The target is a bacterial MaoC family dehydratase.

Target sequence: MATLPDLPPPPDVAGMSLDGTEPFTVDAAENAALCRSTGVEPAADGSAHPIYYFIATQVGMGKTVAGLCAACDFDVDDGPMMGSSAVRFARPIRIGEPYRVSGEITGLVRKRSRKLGVMDVLDYRLRLHDAAGAVILEADNIWVLPRKELA

Starting minibinder: SDEELKKALERILKEKGILKFKRPNLLNGIGLLAIAFRAMPEDEVSEDPDGEPVELTVTFYFNDDGSITAEAEIKRSDGSVQTFEATVN

All structures and binding effects here are predicted by computer rather than measured.

## Mutant 1

Q: L5I+I12T+I18N: good idea or bad idea for binding?

A: Bad idea; predicted binding drops sharply. Binder T12 loses target L34, and N18 lets go of target V59, while I5 keeps target T38 and adds S37. Putting polar side chains against hydrophobic ones is a plausible cost.

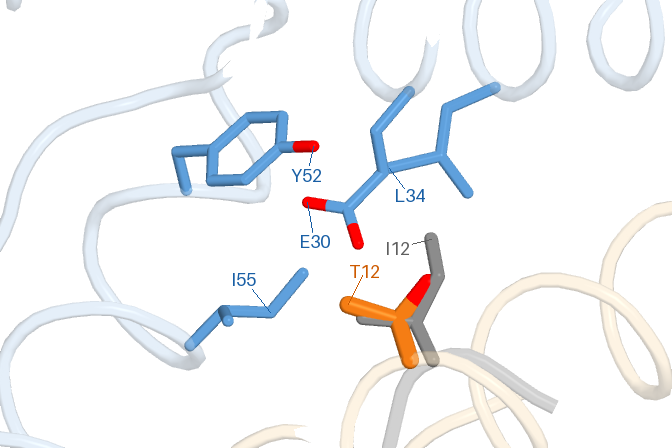
I12T near target E30, L34 and I55, with the old side chain gray, the new one orange and the target blue. Only one of the repeated predictions is pictured each time, with dashes for its possible hydrogen bonds; the text counts only contacts that most of the models share.

## Mutant 2

Q: Is binding diminished in the L9Y+R38M+F62G mutant?

A: Yes, greatly, according to the prediction. In the binder's first helix, Y9 keeps target I51 but loses L34. On its first strand, G62 has no side chain to cover target M81. M38 adds target H49, apparently too little to compensate.

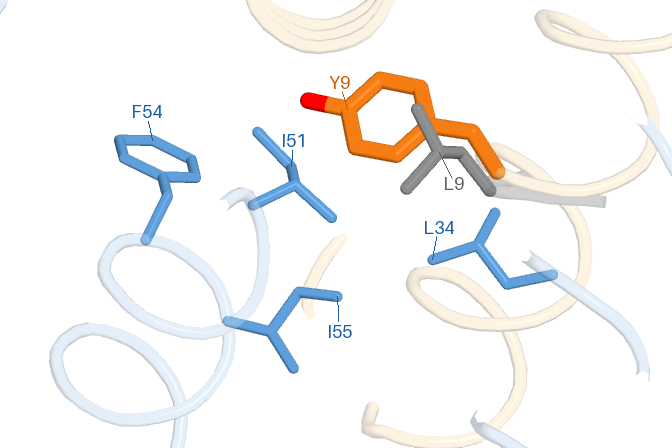
L9Y near target L34, I51, F54 and I55.

## Mutant 3

Q: Does K16T+I30L+E55M render the binder less effective?

A: Yes, it is predicted to be far less effective. Binder K16 lies along target F24, I55 and V59 and forms a salt bridge with E30. Short, neutral threonine keeps only a contact with E30, which may explain the fall. L30 adds target I51, and M55 retains target R88.

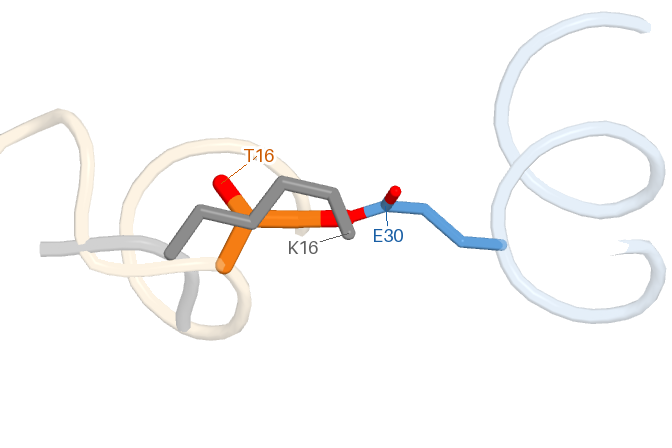
K16T near target E30, with the old binder laid onto the new pose.

## Mutant 4

Q: How does K16R+F21P+I74A stack up against the running best?

A: Ahead on predicted binding, so all three edits carry forward. Binder R16 loses target I55 but keeps F24, V59 and the E30 salt bridge, and adds a hydrogen bond to the T25 backbone. Arginine's extra hydrogen-bond donors may help, though no edit is tested alone. P21 gives up target V65 and V76, but binder R23 picks up V65. Position 74 makes no lasting contact either way.

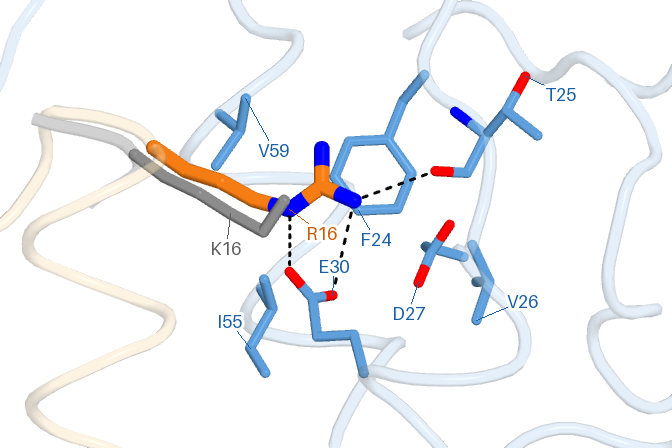
K16R near target F24, T25, E30 and V59.

## Mutant 5

Q: After I12V+P41Q+P53I+F62Y, does binding go down?

A: No, predicted binding goes up, and this becomes the running best. Binder Y62 keeps phenylalanine's packing on target M81 and M82 and adds a hydrogen bond to the M82 backbone, a possible source of the gain. V12 holds target E30 and L34 but drops I55. Q41 and I53 only graze the target.

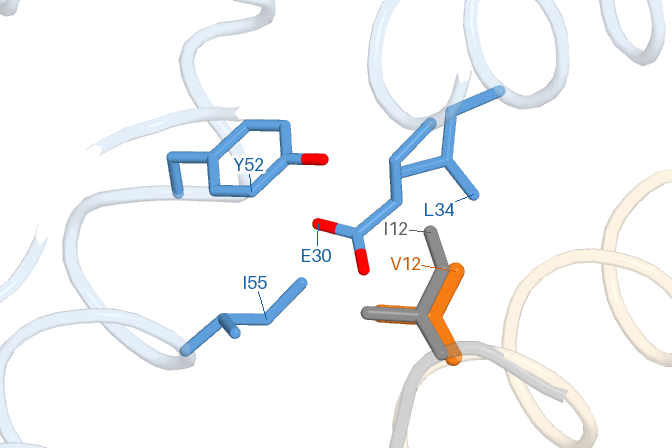
I12V near target E30, L34 and I55.

## Mutant 6

Q: Is N25D+L33F+R38K+Y62R a good idea for binding?

A: No, computed binding falls steeply. In the binder's second helix, F33 loses target Y53 and M82, suggesting the ring fits less well than leucine. R62 gives up tyrosine's packing and its hydrogen bond to target M82. D25 and K38 keep their partners.

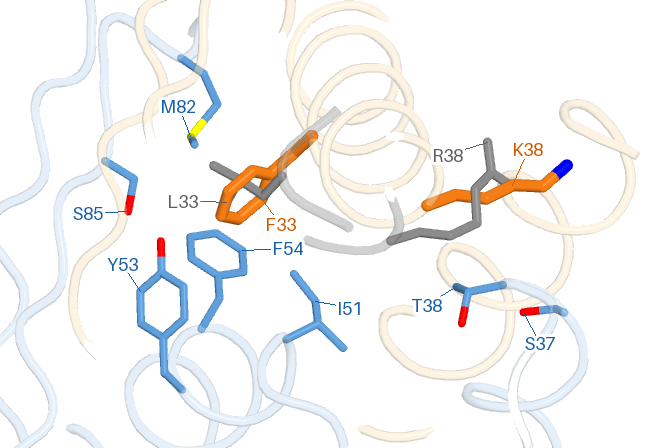
L33F+R38K near target T38, I51, F54 and S85.

## Mutant 7

Q: Is binding diminished by E4R+R16E+F37A+Y62K?

A: Yes, severely, in the prediction. Binder E16 replaces a salt bridge with a like charge beside target E30. A37 largely vacates the patch formed by target P50, I51, Y53 and F89, and K62 stops packing on target M81 and M82. Any of these could hurt.

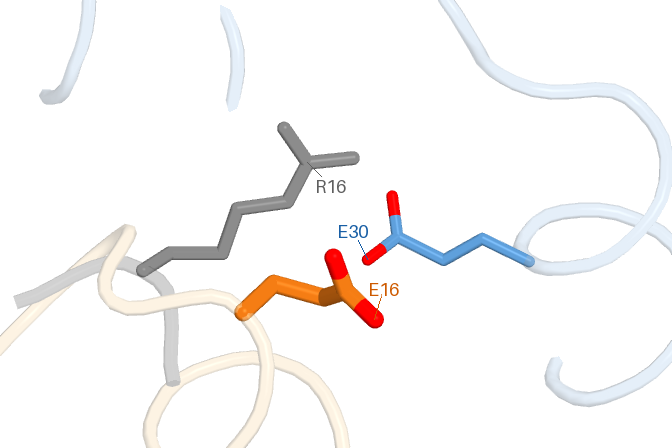
R16E near target E30, with the old binder laid onto the new pose.

## Mutant 8

Q: Does L5I+P21K+L26K make the binder less effective?

A: Yes, weaker binding is expected. Binder L26 rests on target P80 and W143, whereas K26 turns to D77, probably because a charge suits those rings poorly. I5 keeps target T38, and K21 finds no stable partner.

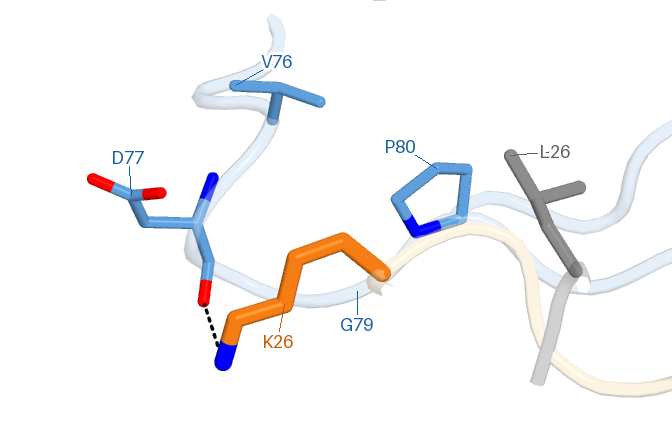
L26K near target D77 and P80, with the old binder laid onto the new pose.

## Mutant 9

Q: How does E4S+V12T+R16I+I30M compare with the running best?

A: It falls behind on predicted binding. Binder T12 and I16 both disengage, giving up target F24, E30, L34 and V59, and M30 loses target I51. The first helix seems to have lost much of its grip.

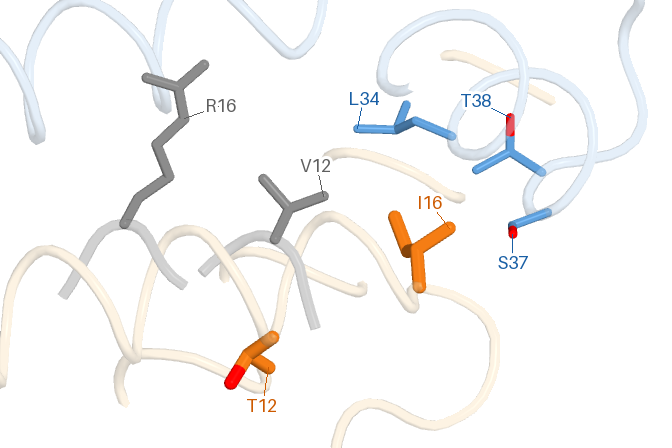
R16I+V12T with target L34, S37 and T38, and the old binder laid onto the new pose.

## Mutant 10

Q: Does binding go down with V12E+R16M+E55Q+V58A?

A: Yes, the prediction has it going down. Binder E12 and M16 both pack against target I55 and V59, but M16 cannot form the salt bridge, and E12 brings a negative charge near target E30. Packing apparently does not make up for mismatched charge. Q55 and A58 keep their contacts.

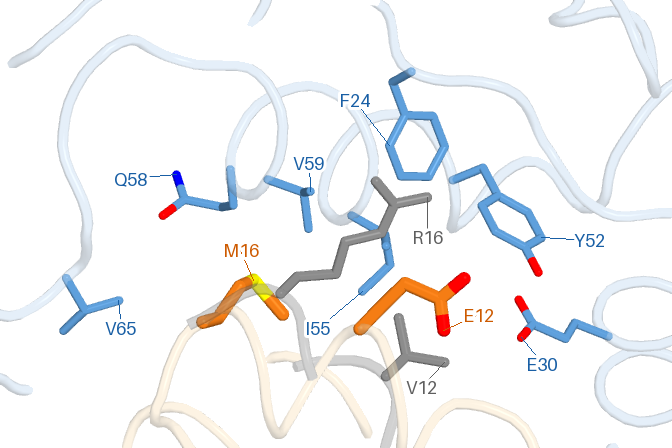
R16M+V12E near target F24, E30, I55 and V59, with the old binder laid onto the new pose.

## Mutant 11

Q: F37K+V54P+L56M: good or bad for binding?

A: Bad; modelled binding drops a long way. Binder K37 keeps target P50, I51 and Y53 but loses F89, and puts a charge on a hydrophobic patch. P54 and M56 retain backbone hydrogen bonds to target F89 and V87, though proline may strain the strand.

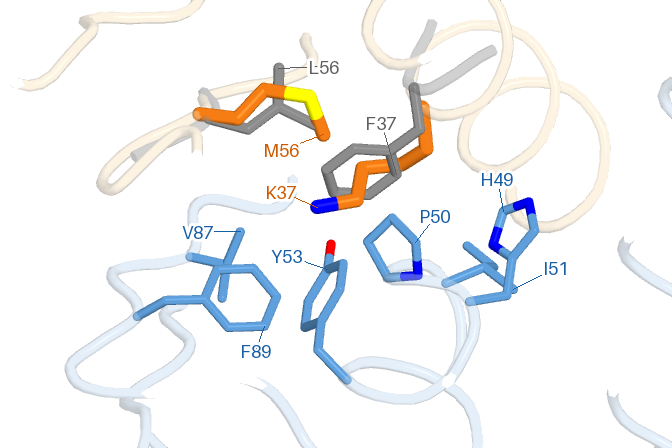
F37K+L56M near target P50, I51, Y53, V87 and F89.

## Mutant 12

Q: Is binding diminished in the A8V+L26I+I30M+V58L mutant?

A: Yes, it is predicted to be much weaker. Binder V8 and I26 gain contacts, but M30 loses target I51, and unedited L33 slips off target M82 and S85. The larger L58 keeps its backbone bond yet might displace the second helix.

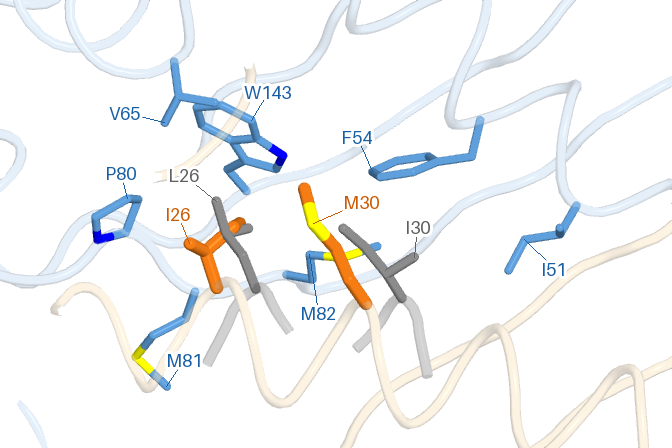
L26I+I30M near target I51, F54, P80, M82 and W143.

## Mutant 13

Q: Does F37P+E55N+F60A+Y62I leave the binder less effective?

A: Yes, far less by prediction, and its placement is too uncertain to read contacts from. The edits remove three binder rings that covered target P50, I51, Y53, F89 and M81 through S84. Proline may also disrupt the second helix.

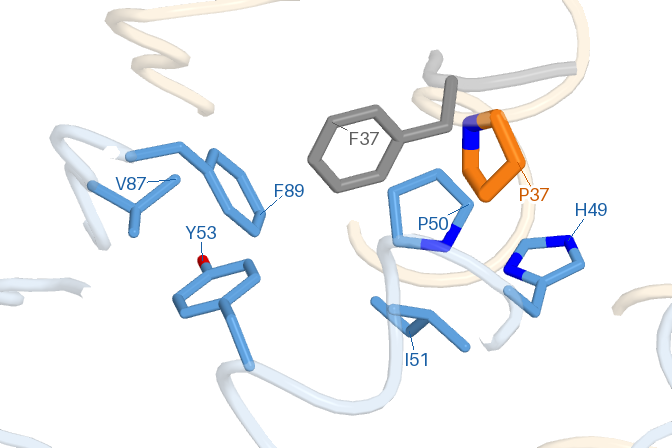
F37P with target P50, I51, Y53 and F89.

## Mutant 14

Q: Where does L9M+R23F+I53K stand against the running best?

A: Far behind on computed binding. Binder M9 adds target I51 and I55, F23 keeps target V65 and V76, and K53 settles against target F89 and A90. Although binder I30 loses target I51, the contacts do not explain so large a drop.

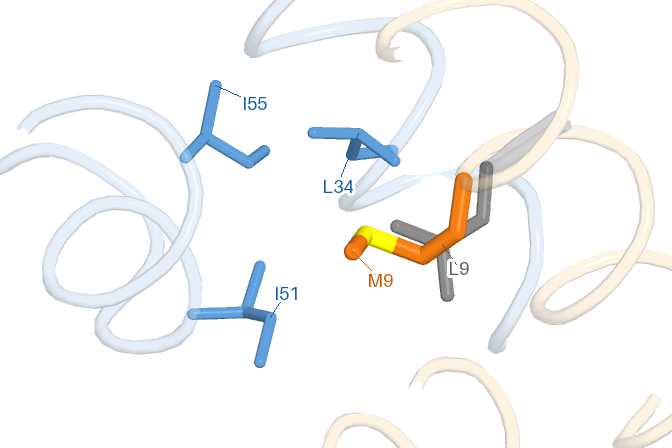
L9M near target L34, I51 and I55.

## Mutant 15

Q: After E15R+R23Y+L33V+I53R, does binding go down?

A: Yes, predicted binding plunges. Binder R15 turns a repulsion with target E30 into a salt bridge, but V33 loses target F54, M82 and S85, probably for lack of reach. Y23 keeps its partners, and R53 meets target A90.

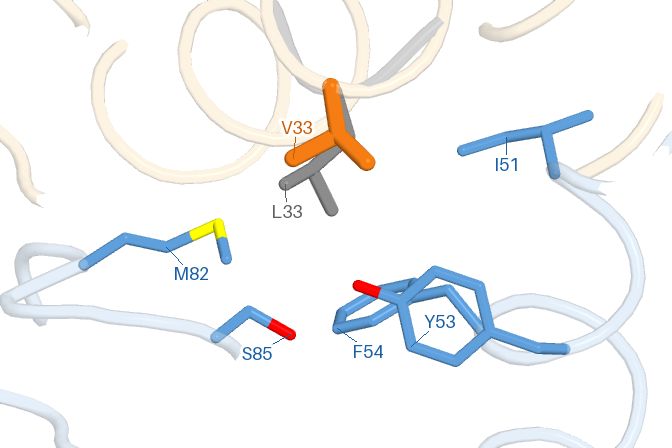
L33V near target I51, Y53, F54, M82 and S85.

## Mutant 16

Q: Is E4R+A8E+L26A+R38Y a good move for binding?

A: No, predicted binding drops. Binder A26 loses target W143 and only brushes P80, again suggesting that this spot needs hydrophobic bulk. R4 and E8 touch target S37, and Y38 stays on target T38.

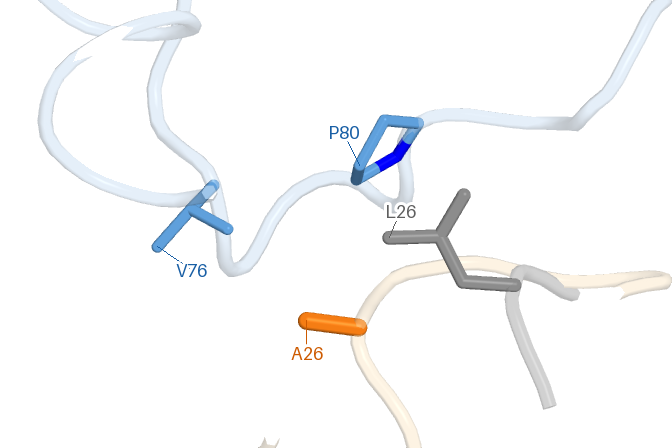
L26A near target V76 and P80, with the old binder laid onto the new pose.

## Mutant 17

Q: Is binding diminished with L9F+V54I+V58L+T59V?

A: Yes, heavily, by prediction. Binder F9 trades target L34 for I51 and I55. The strand's backbone bonds survive, but binder I30 loses target I51 and L33 loses target S85, as in the other mutant carrying V58L. Crowding is a possible cause.

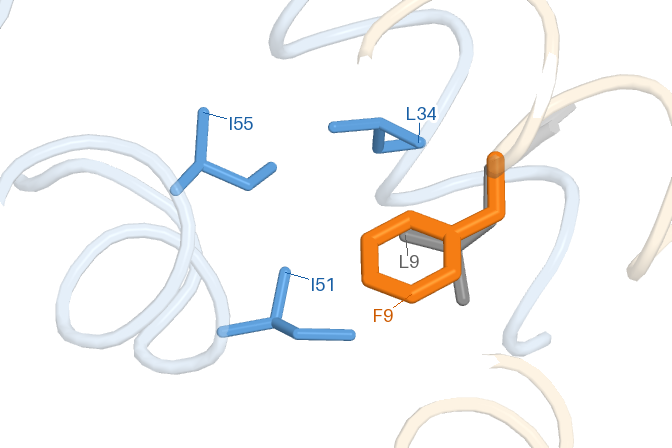
L9F near target L34, I51 and I55.

## What the predictions favor

The best design overall is mutant 5, which carries I12V+K16R+F21P+P41Q+P53I+F62Y+I74A.

Final sequence: SDEELKKALERVLKERGILKPKRPNLLNGIGLLAIAFRAMQEDEVSEDPDGEIVELTVTFYYNDDGSITAEAEAKRSDGSVQTFEATVN

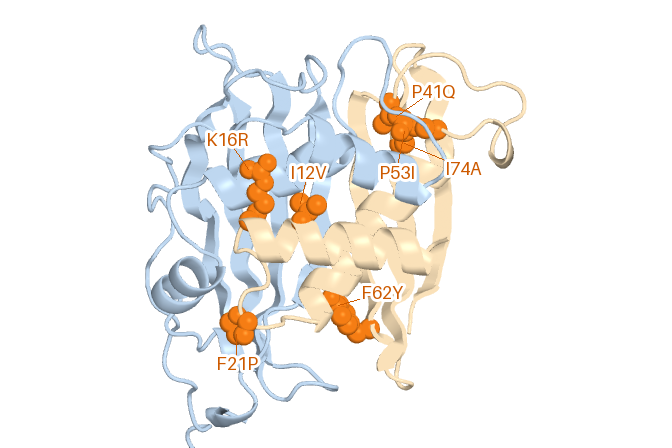
The final complex, with the target pale blue, the binder pale orange and the changed side chains as orange spheres.

Every mutant combines edits, so preferences at single positions are inferences. The predictions favor a binder strand, residues 54 to 60, whose backbone pairs with target G83, S85, V87 and F89. Aromatic side chains suit one end: binder F60 over target M82 to S84, and Y62 over M81 and M82, where it also hydrogen-bonds to the backbone.

The second helix needs well-fitted hydrophobic side chains: L26 on target P80 and W143, I30 on I51 and F54, L33 reaching from I51 to S85, and F37 on P50, Y53 and F89. In the first helix, the predictions favor L9 and V12 against target L34, and a long, positive side chain at 16 that covers target F24 and V59 while pairing with E30.

They disfavor acids at binder positions 12 and 16, charged or small residues at 26, 37 and 62, rings at 9, and resizing 33 or 58. Extra contacts alone do not ensure better predicted binding.